# Fitting a minibinder to a bacterial nucleotidyl transferase domain

The target is a bacterial polymerase nucleotidyl transferase domain-containing protein, or one domain of it: MPMNLQKNIREFVELLLSRKVEFLLVGGYALAFHGAARFTEDIDFLVLVSPENAAKLADLIEDFGFGELGLSKEDFLDPDQVIQLGRAPHRIDLLTGISGVGWDEAWASRIEVEFDGFLIPVIGKAALEANKQATGRPQDLADLARLRKQP

The starting minibinder has 91 residues: SYMSLEEFIKIAKEQIKLLKSGKLSKKEKEKILEEAARNMKILLQSNGHKRDENGERELVELPPEVEKEMEKATDLYTELVVLKLMTMMSN

Predicted starting complex, target first:
Amino acid sequence: MPMNLQKNIREFVELLLSRKVEFLLVGGYALAFHGAARFTEDIDFLVLVSPENAAKLADLIEDFGFGELGLSKEDFLDPDQVIQLGRAPHRIDLLTGISGVGWDEAWASRIEVEFDGFLIPVIGKAALEANKQATGRPQDLADLARLRKQP
Amino acid sequence: SYMSLEEFIKIAKEQIKLLKSGKLSKKEKEKILEEAARNMKILLQSNGHKRDENGERELVELPPEVEKEMEKATDLYTELVVLKLMTMMSN
């Protein structure tokens, strides 16, 4: 089965959903769903740290065509991990944690967005604000200011 | 390169209209969306956004009238980014 990374964002999300991976859309695309978009190239997913989710992610990454990275369940059990798949402008970032908010809080306050037949869980506005405040880099504070102007 | 807020807003509105027309292939939509991302980058470079010594963007206070137009441009770009994700997710 050929892998085409530009086409494969759809396929990656289909795998996340069909295999029941627990994830949240975060980062620049999540800002867009809250009306605070800015330039972004990466698609960022926060993933639950658990033995079951870690196993699903390791299998998914191999099946998606990144088996040569040598990723295992242990990489997804590390709560301070960023795993980058592909290259800009089509890079997928998998995060096992974000500053300022834990998984349970982010998950409980998520919004779900339906488009093109997919139901995508997205980090909620308040949790995204907490994340941007805690990260505190210049771009994060700019994102926070724009978020706070939204209803 | 240079792009005014007025120019960006005009182009972004036309891009959104085309993307929503139902008349474009996925490839045609992707081309428009690549142009939109480039335009946003140029807009930010043209309108007071700077990078520090680490390459990170700096917050720049804009005059109130410019800030209002920047908010309008941001709203249009928000719509374009949602359309980009929808296009990436389409067949």

The binder's third helix lies across a largely hydrophobic patch that includes target Tyr29, Ala32, Phe33 and Phe115. Its second helix meets Phe39 in a target loop, while binder Glu67 and Glu71 form salt bridges with target Lys149.

All structures and outcomes here are computed, not measured. Each step swaps one or two binder residues in the parent, the best design so far.

## Along the binder's helices

Problem: Were the binder to carry Asn91→Gln, how would it fare relative to the parent?

Solution: Likely on par, so the parent stays. Binder Asn91, at the chain's tip, hydrogen-bonds to target Arg10. The longer glutamine rests against that arginine instead, suggesting the bond is dispensable.

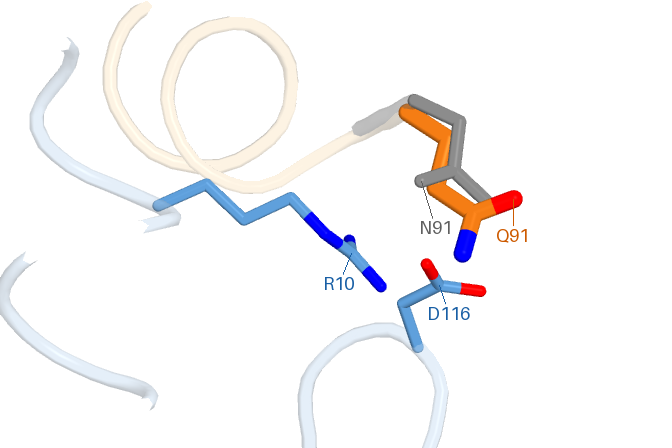
Asn91→Gln near target Arg10 and Asp116, with the old side chain gray, the new one orange and target residues blue. These views use one predicted model apiece and draw its polar contacts as dashes; a bond that most other predictions lack is treated as absent in the text.

Problem: Does Thr74→Ser/Thr78→Phe give tighter, looser or the same binding?

Solution: Looser, by prediction, and both swaps are dropped. Binder Thr74 only grazes the target, but Thr78 nestles against target Ala32, Gly35 and Ala37, hydrogen-bonding to the last one's backbone. The variant cannot be placed reliably. A phenyl ring may be too bulky here, though neither swap is tested alone.

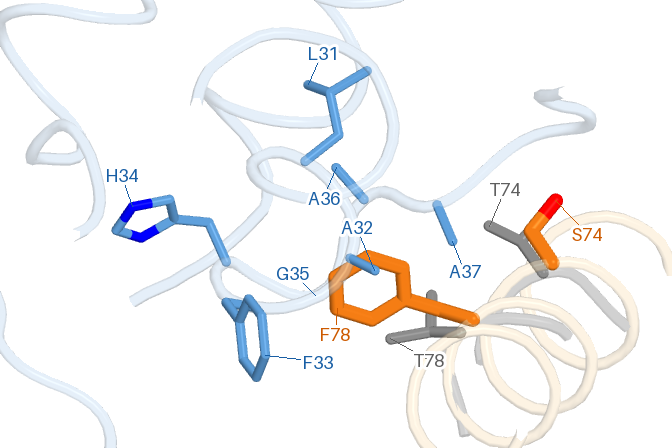
Thr74→Ser/Thr78→Phe laid onto the parent's pose, beside target Leu31 through Ala37.

Problem: Compared with the parent, does the Val82→Trp version bind better?

Solution: No, predicted binding declines, and valine stays. Binder Val82 sits against target Ala32 and Phe33, whereas the tryptophan variant has no dependable pose. The large indole probably lacks room against this target helix.

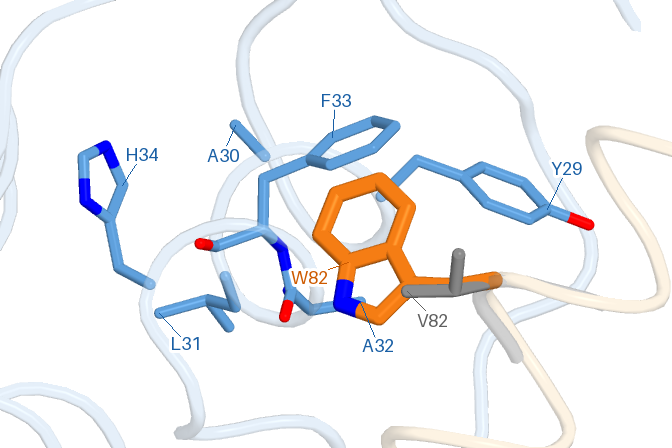
Val82→Trp laid onto the parent's pose, beside target Tyr29 through His34.

Problem: How would a binder carrying Lys41→Ala/Glu56→Tyr compare with the parent?

Solution: Likely about the same, and neither swap is kept. Trimming binder Lys41 removes its contact with target Phe39. On a binder strand, Glu56 has no steady partner, and tyrosine merely brushes target Arg137 and Gln139. The effects may be small or may cancel.

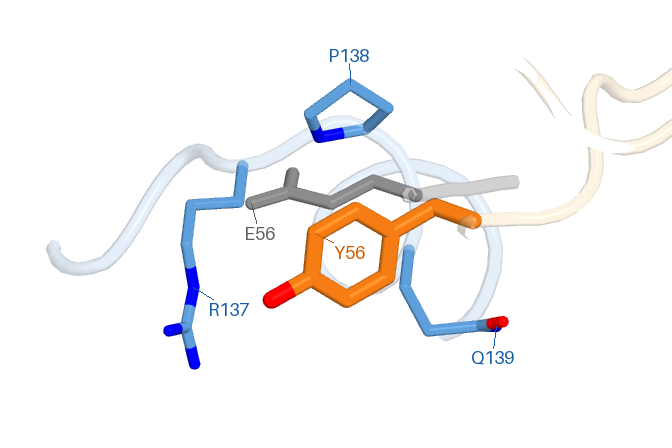
Glu56→Tyr near target Arg137, Pro138 and Gln139.

Problem: What is your verdict on Lys84→Asp: tighter, looser or the same?

Solution: About the same in the model, so lysine remains. Aspartate preserves lysine's hydrogen bond to target Tyr29 but not its packing. Binder Met88 gains contacts with target Tyr29 and His90, and binder Met89 with target Arg10, perhaps offsetting the lost bridge from binder Glu71 to target Lys149.

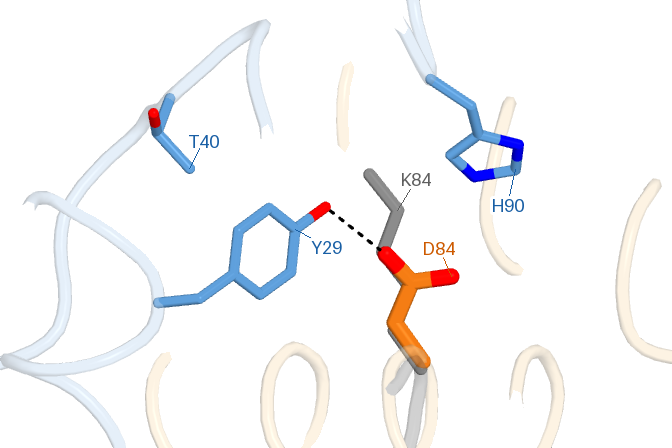
Lys84→Asp near target Tyr29, Thr40 and His90.

## The target's Phe39 loop and the neighboring patch

Problem: Does the Ala37→Asn version of the binder improve on the parent?

Solution: Yes, predicted binding improves greatly, and this becomes the parent. Like alanine, asparagine touches target Phe39, but its amide also hydrogen-bonds to the backbone of target Thr40. Binder Tyr77 bonds to that backbone too, binder Met40 meets target Phe39, and binder Asp75 pairs with target Arg146, although binder Glu67 loses target Lys149. Loops often leave backbone groups unpaired, and satisfying them may seat the whole binder better.

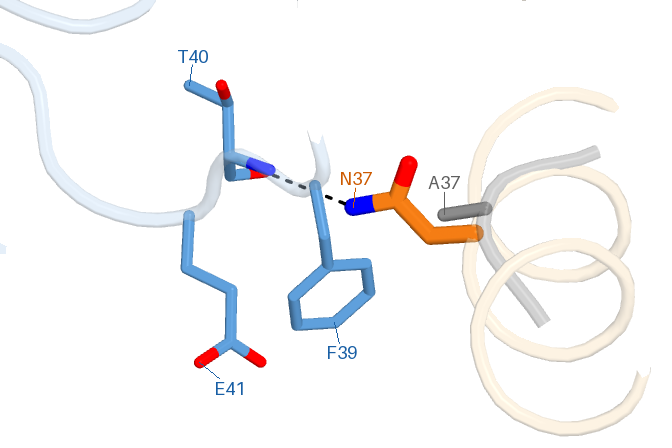
Binder Ala37→Asn near target Phe39, Thr40 and Glu41.

Problem: Were the binder to carry Arg57→Ile/Met89→Trp, how would it fare?

Solution: Likely worse than the parent, which stays. Binder position 57 trades a hydrogen bond to target Gln139 for contact with Phe39. At binder position 89, tryptophan gains target Ile9 but loses Phe118. Binder Asn37 releases target Thr40, and binder Thr74 and Asp75 release target Arg146. The bulky ring may shift the helix, but either swap could be responsible.

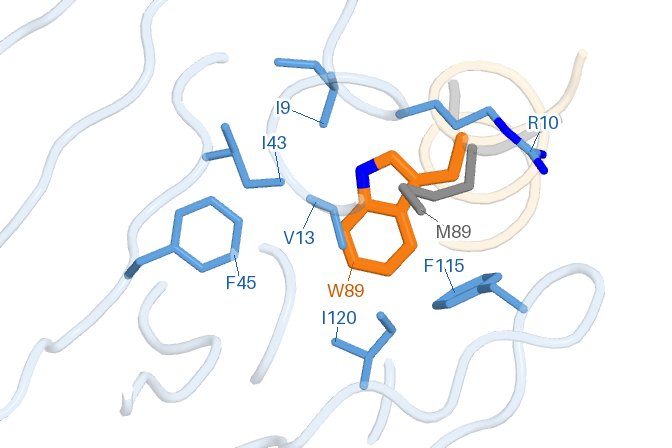
Met89→Trp among target Ile9, Arg10, Val13, Phe115 and Ile120.

Problem: Is binding tighter, looser or the same with Lys84→Thr?

Solution: Far looser, by prediction, and the swap is dropped. Binder Lys84 now only skims target Tyr29 and Thr40, yet threonine leaves the pose uncertain. Those light contacts do not explain the loss. Since aspartate is tolerated in the earlier parent, threonine's branched shape is a likelier cause than the missing positive charge.

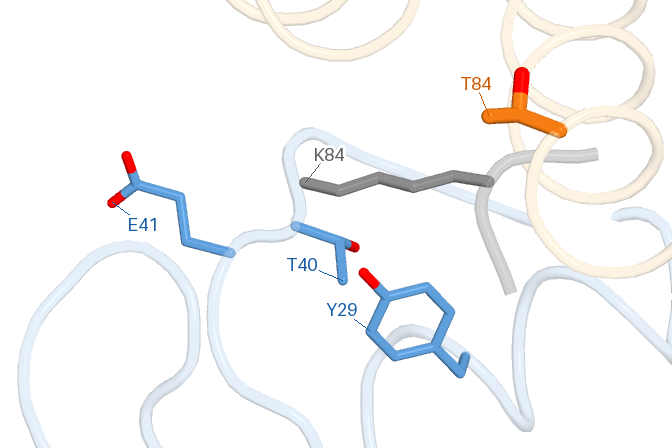
Lys84→Thr laid onto the parent's pose, near target Tyr29, Thr40 and Glu41.

Problem: Can you tell whether Tyr77→Ile improves binding?

Solution: It does not: predicted binding falls sharply, so tyrosine stays. Binder Tyr77 lies along target Arg38 and Phe39 and bonds to the Thr40 backbone. Isoleucine, shorter and without a hydroxyl, reaches only target Ala37 and Arg38. The links from binder Asn37 to target Thr40 and from binder Thr74 and Asp75 to target Arg146 also vanish, suggesting that tyrosine supports a wider network.

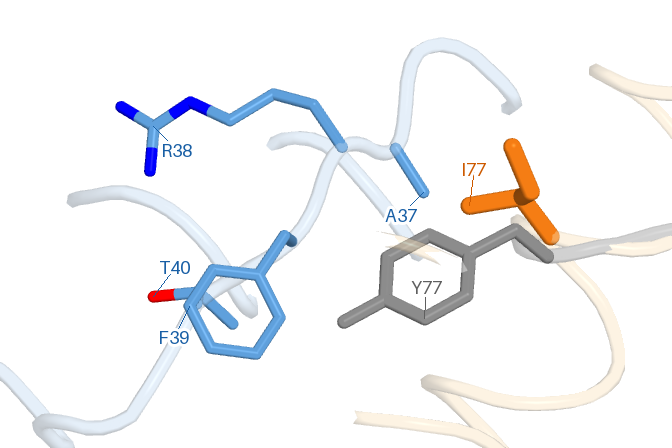
Tyr77→Ile beside target Ala37, Arg38, Phe39 and Thr40.

Problem: How would Lys41→Gln fare relative to the parent?

Solution: Likely worse, and it is set aside. Both side chains touch target Phe39, and the only contact lost is a distant one, between binder Met89 and target Ile120. The contacts offer no clear reason.

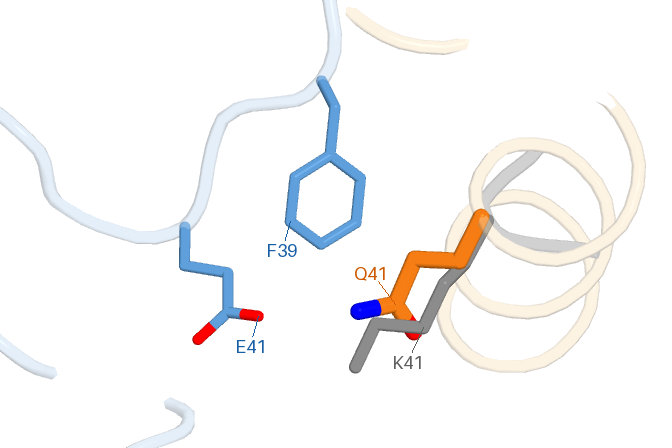
Binder Lys41→Gln near target Phe39 and Glu41.

## Around target Arg10 and Phe115

Problem: What is the verdict on Met89→Leu: tighter, looser or the same?

Solution: Looser in the model, so methionine remains. Leucine keeps the backbone hydrogen bond to target Arg10 and gains Ile9, but stops packing against Arg10, Phe118 and Ile120. Binder Asn37 and Tyr77 both lose their bonds to target Thr40. Methionine's flexible, unbranched chain may fit this patch better than a fork or a ring.

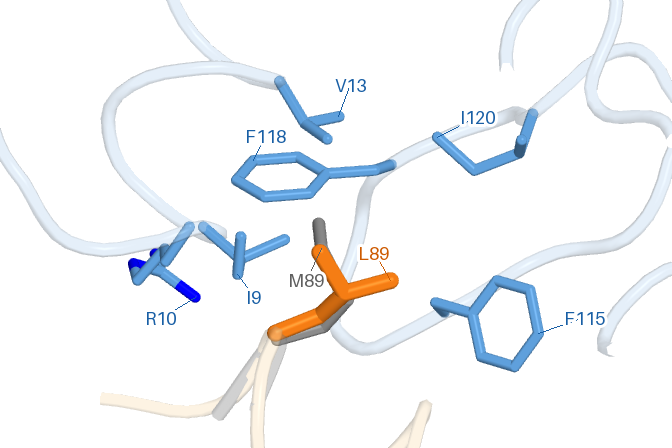
Met89→Leu among target Ile9, Arg10, Val13, Phe115, Phe118 and Ile120.

Problem: Does the Ser90→Arg version bind better than the parent?

Solution: No, predicted binding declines steeply, and serine stays. Binder Ser90 lightly touches target Arg10 and Asp116, while arginine grazes only Arg10. Both hydrogen bonds to target Thr40 and the salt bridge to target Arg146 disappear. The local contacts leave these distant losses unexplained.

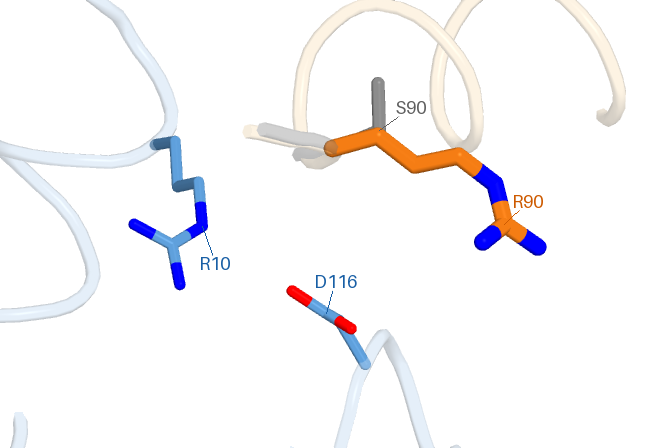
Ser90→Arg near target Arg10 and Asp116.

Problem: Were the binder to carry Met86→Gln/Ser90→Gly, how would it compare?

Solution: Likely far worse, so neither swap is kept. Glutamine still meets target Phe115, and glycine still brushes target Arg10 and Asp116. Binder Glu67 regains target Lys149, but binder Asn37, Met40 and Thr74 lose their respective links to target Thr40, Phe39 and Arg146. Glycine might loosen the helix end, though this step cannot separate the swaps.

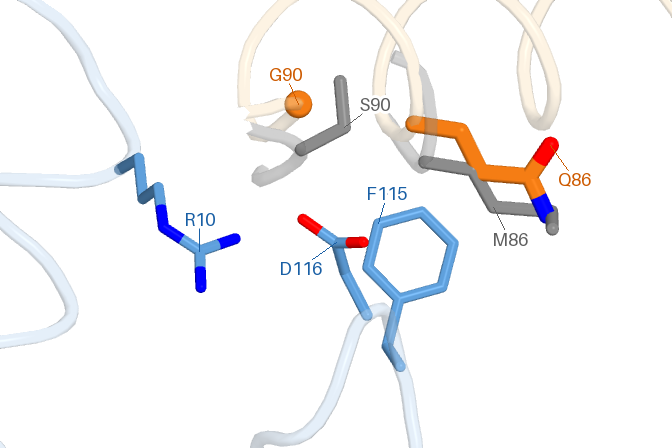
Met86→Gln/Ser90→Gly near target Arg10, Phe115 and Asp116.

Problem: Does Leu85→Phe make binding tighter, looser or the same?

Solution: Tighter, by prediction, and this is the new parent. Phenylalanine keeps leucine's contacts with target Tyr29, Phe33 and Phe115 and also reaches Leu25. Binder Val81 gains target Thr40 and binder Met88 gains target Ile43, while binder Met89 loses target Ile120. The ring probably fills this aromatic pocket more completely.

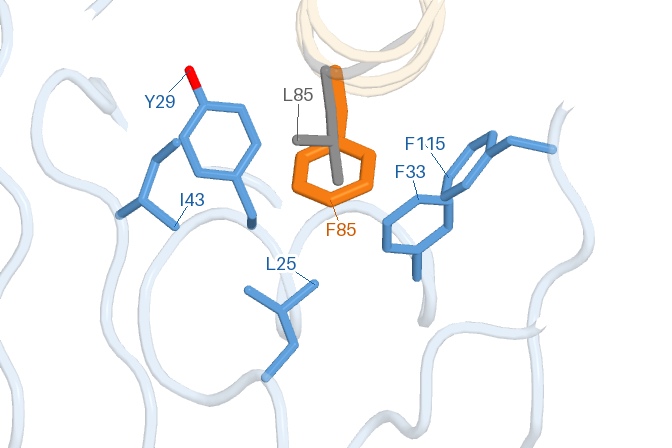
Leu85→Phe among target Leu25, Tyr29, Phe33, Ile43 and Phe115.

## From target Thr40 to the Arg146 helix

Problem: Compared with the parent, does Glu30→Asp/Asn37→Ser improve binding?

Solution: No, modelled binding declines, and the parent stays. Binder position 30 hardly meets target Gln6 either way. Serine still touches target Phe39 but lacks asparagine's bond to Thr40, and binder Met40, Tyr77 and Val81 each lose a link to that loop. Serine may be too short, like the original alanine, though the other swap could contribute.

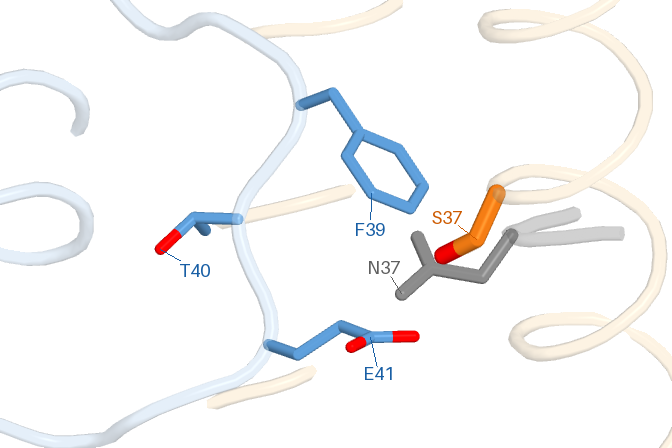
Binder Asn37→Ser near target Phe39, Thr40 and Glu41.

Problem: How would a binder with Arg57→Val fare?

Solution: Likely on par with the parent, which is retained. Arginine's hydrogen bond to target Gln139 gives way to faint contact with Pro138 and Gln139, so that bond appears to add little.

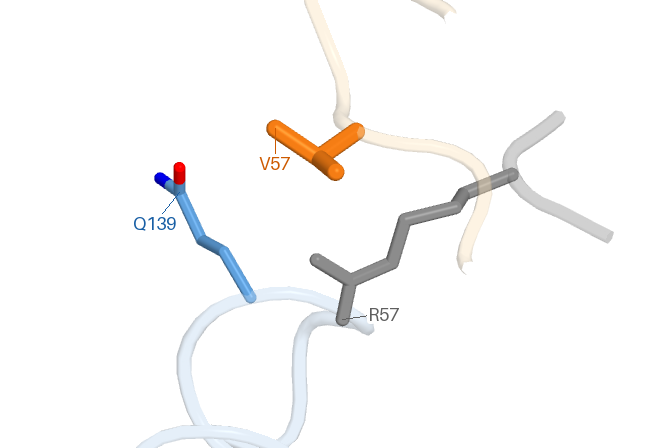
Arg57→Val near target Gln139, with the parent laid onto the variant's pose.

Problem: What is your verdict on Thr74→Leu/Met86→Glu: tighter, looser or the same?

Solution: Tighter in the prediction, and both swaps are kept. Binder position 74 still rests on target Arg146 and binder position 86 on target Phe115, while binder Asn91 loses its bond to target Arg10. Leucine may cover the hydrocarbon stem of target Arg146 better, and it favors helices more than threonine does, but neither swap can be credited alone.

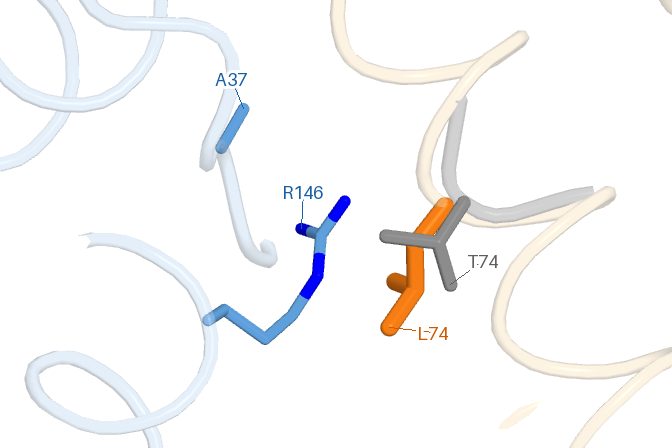
Thr74→Leu near target Ala37 and Arg146.

## The whole interface

The best design carries Ala37→Asn/Thr74→Leu/Leu85→Phe/Met86→Glu and has a confidently modelled interface, with predicted binding far better than the start's.

Its sequence is: SYMSLEEFIKIAKEQIKLLKSGKLSKKEKEKILEEANRNMKILLQSNGHKRDENGERELVELPPEVEKEMEKALDLYTELVVLKFETMMSN

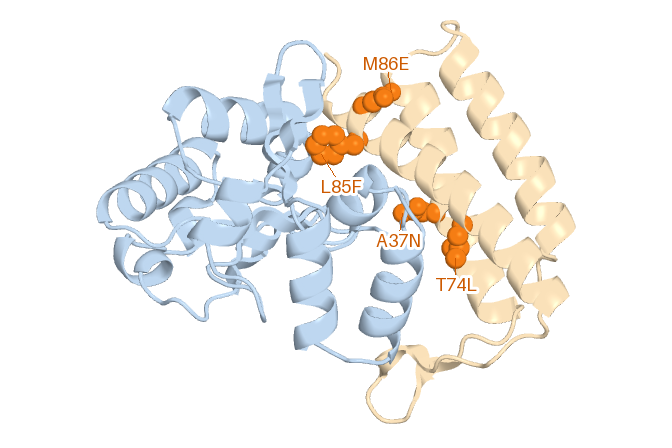
The final complex, with the target pale blue, the binder pale orange and side chains that differ from the start as orange spheres.

At the target's loop, the predictions favor side chains that can hydrogen-bond to backbone: binder Asn37 and Tyr77 for target Thr40, and binder Thr78 for target Ala37. The long chains of binder Met40 and Lys41 flank target Phe39.

On the hydrophobic patch, they favor matching size to space. Compact binder Val81 and Val82 lie against target Ala32, aromatic binder Phe85 sits among target Tyr29, Phe33 and Phe115, and flexible binder Met89 spans target Val13, Phe115 and Phe118. At the charged end, acidic binder Glu71 and Asp75 pair with target Lys149 and Arg146. Binder Leu74 and Glu86 are supported only as a pair.

The predictions disfavor bulk at binder position 82 and probably 78, shorter side chains at 37 and 77, glutamine at 41, threonine at 84, and leucine or perhaps tryptophan at 89. They also favor leaving binder Ser90 alone despite its light contact. Many poorer variants lose a hydrogen bond to target Thr40, even when the swap lies far away, so that loop is worth checking after any change.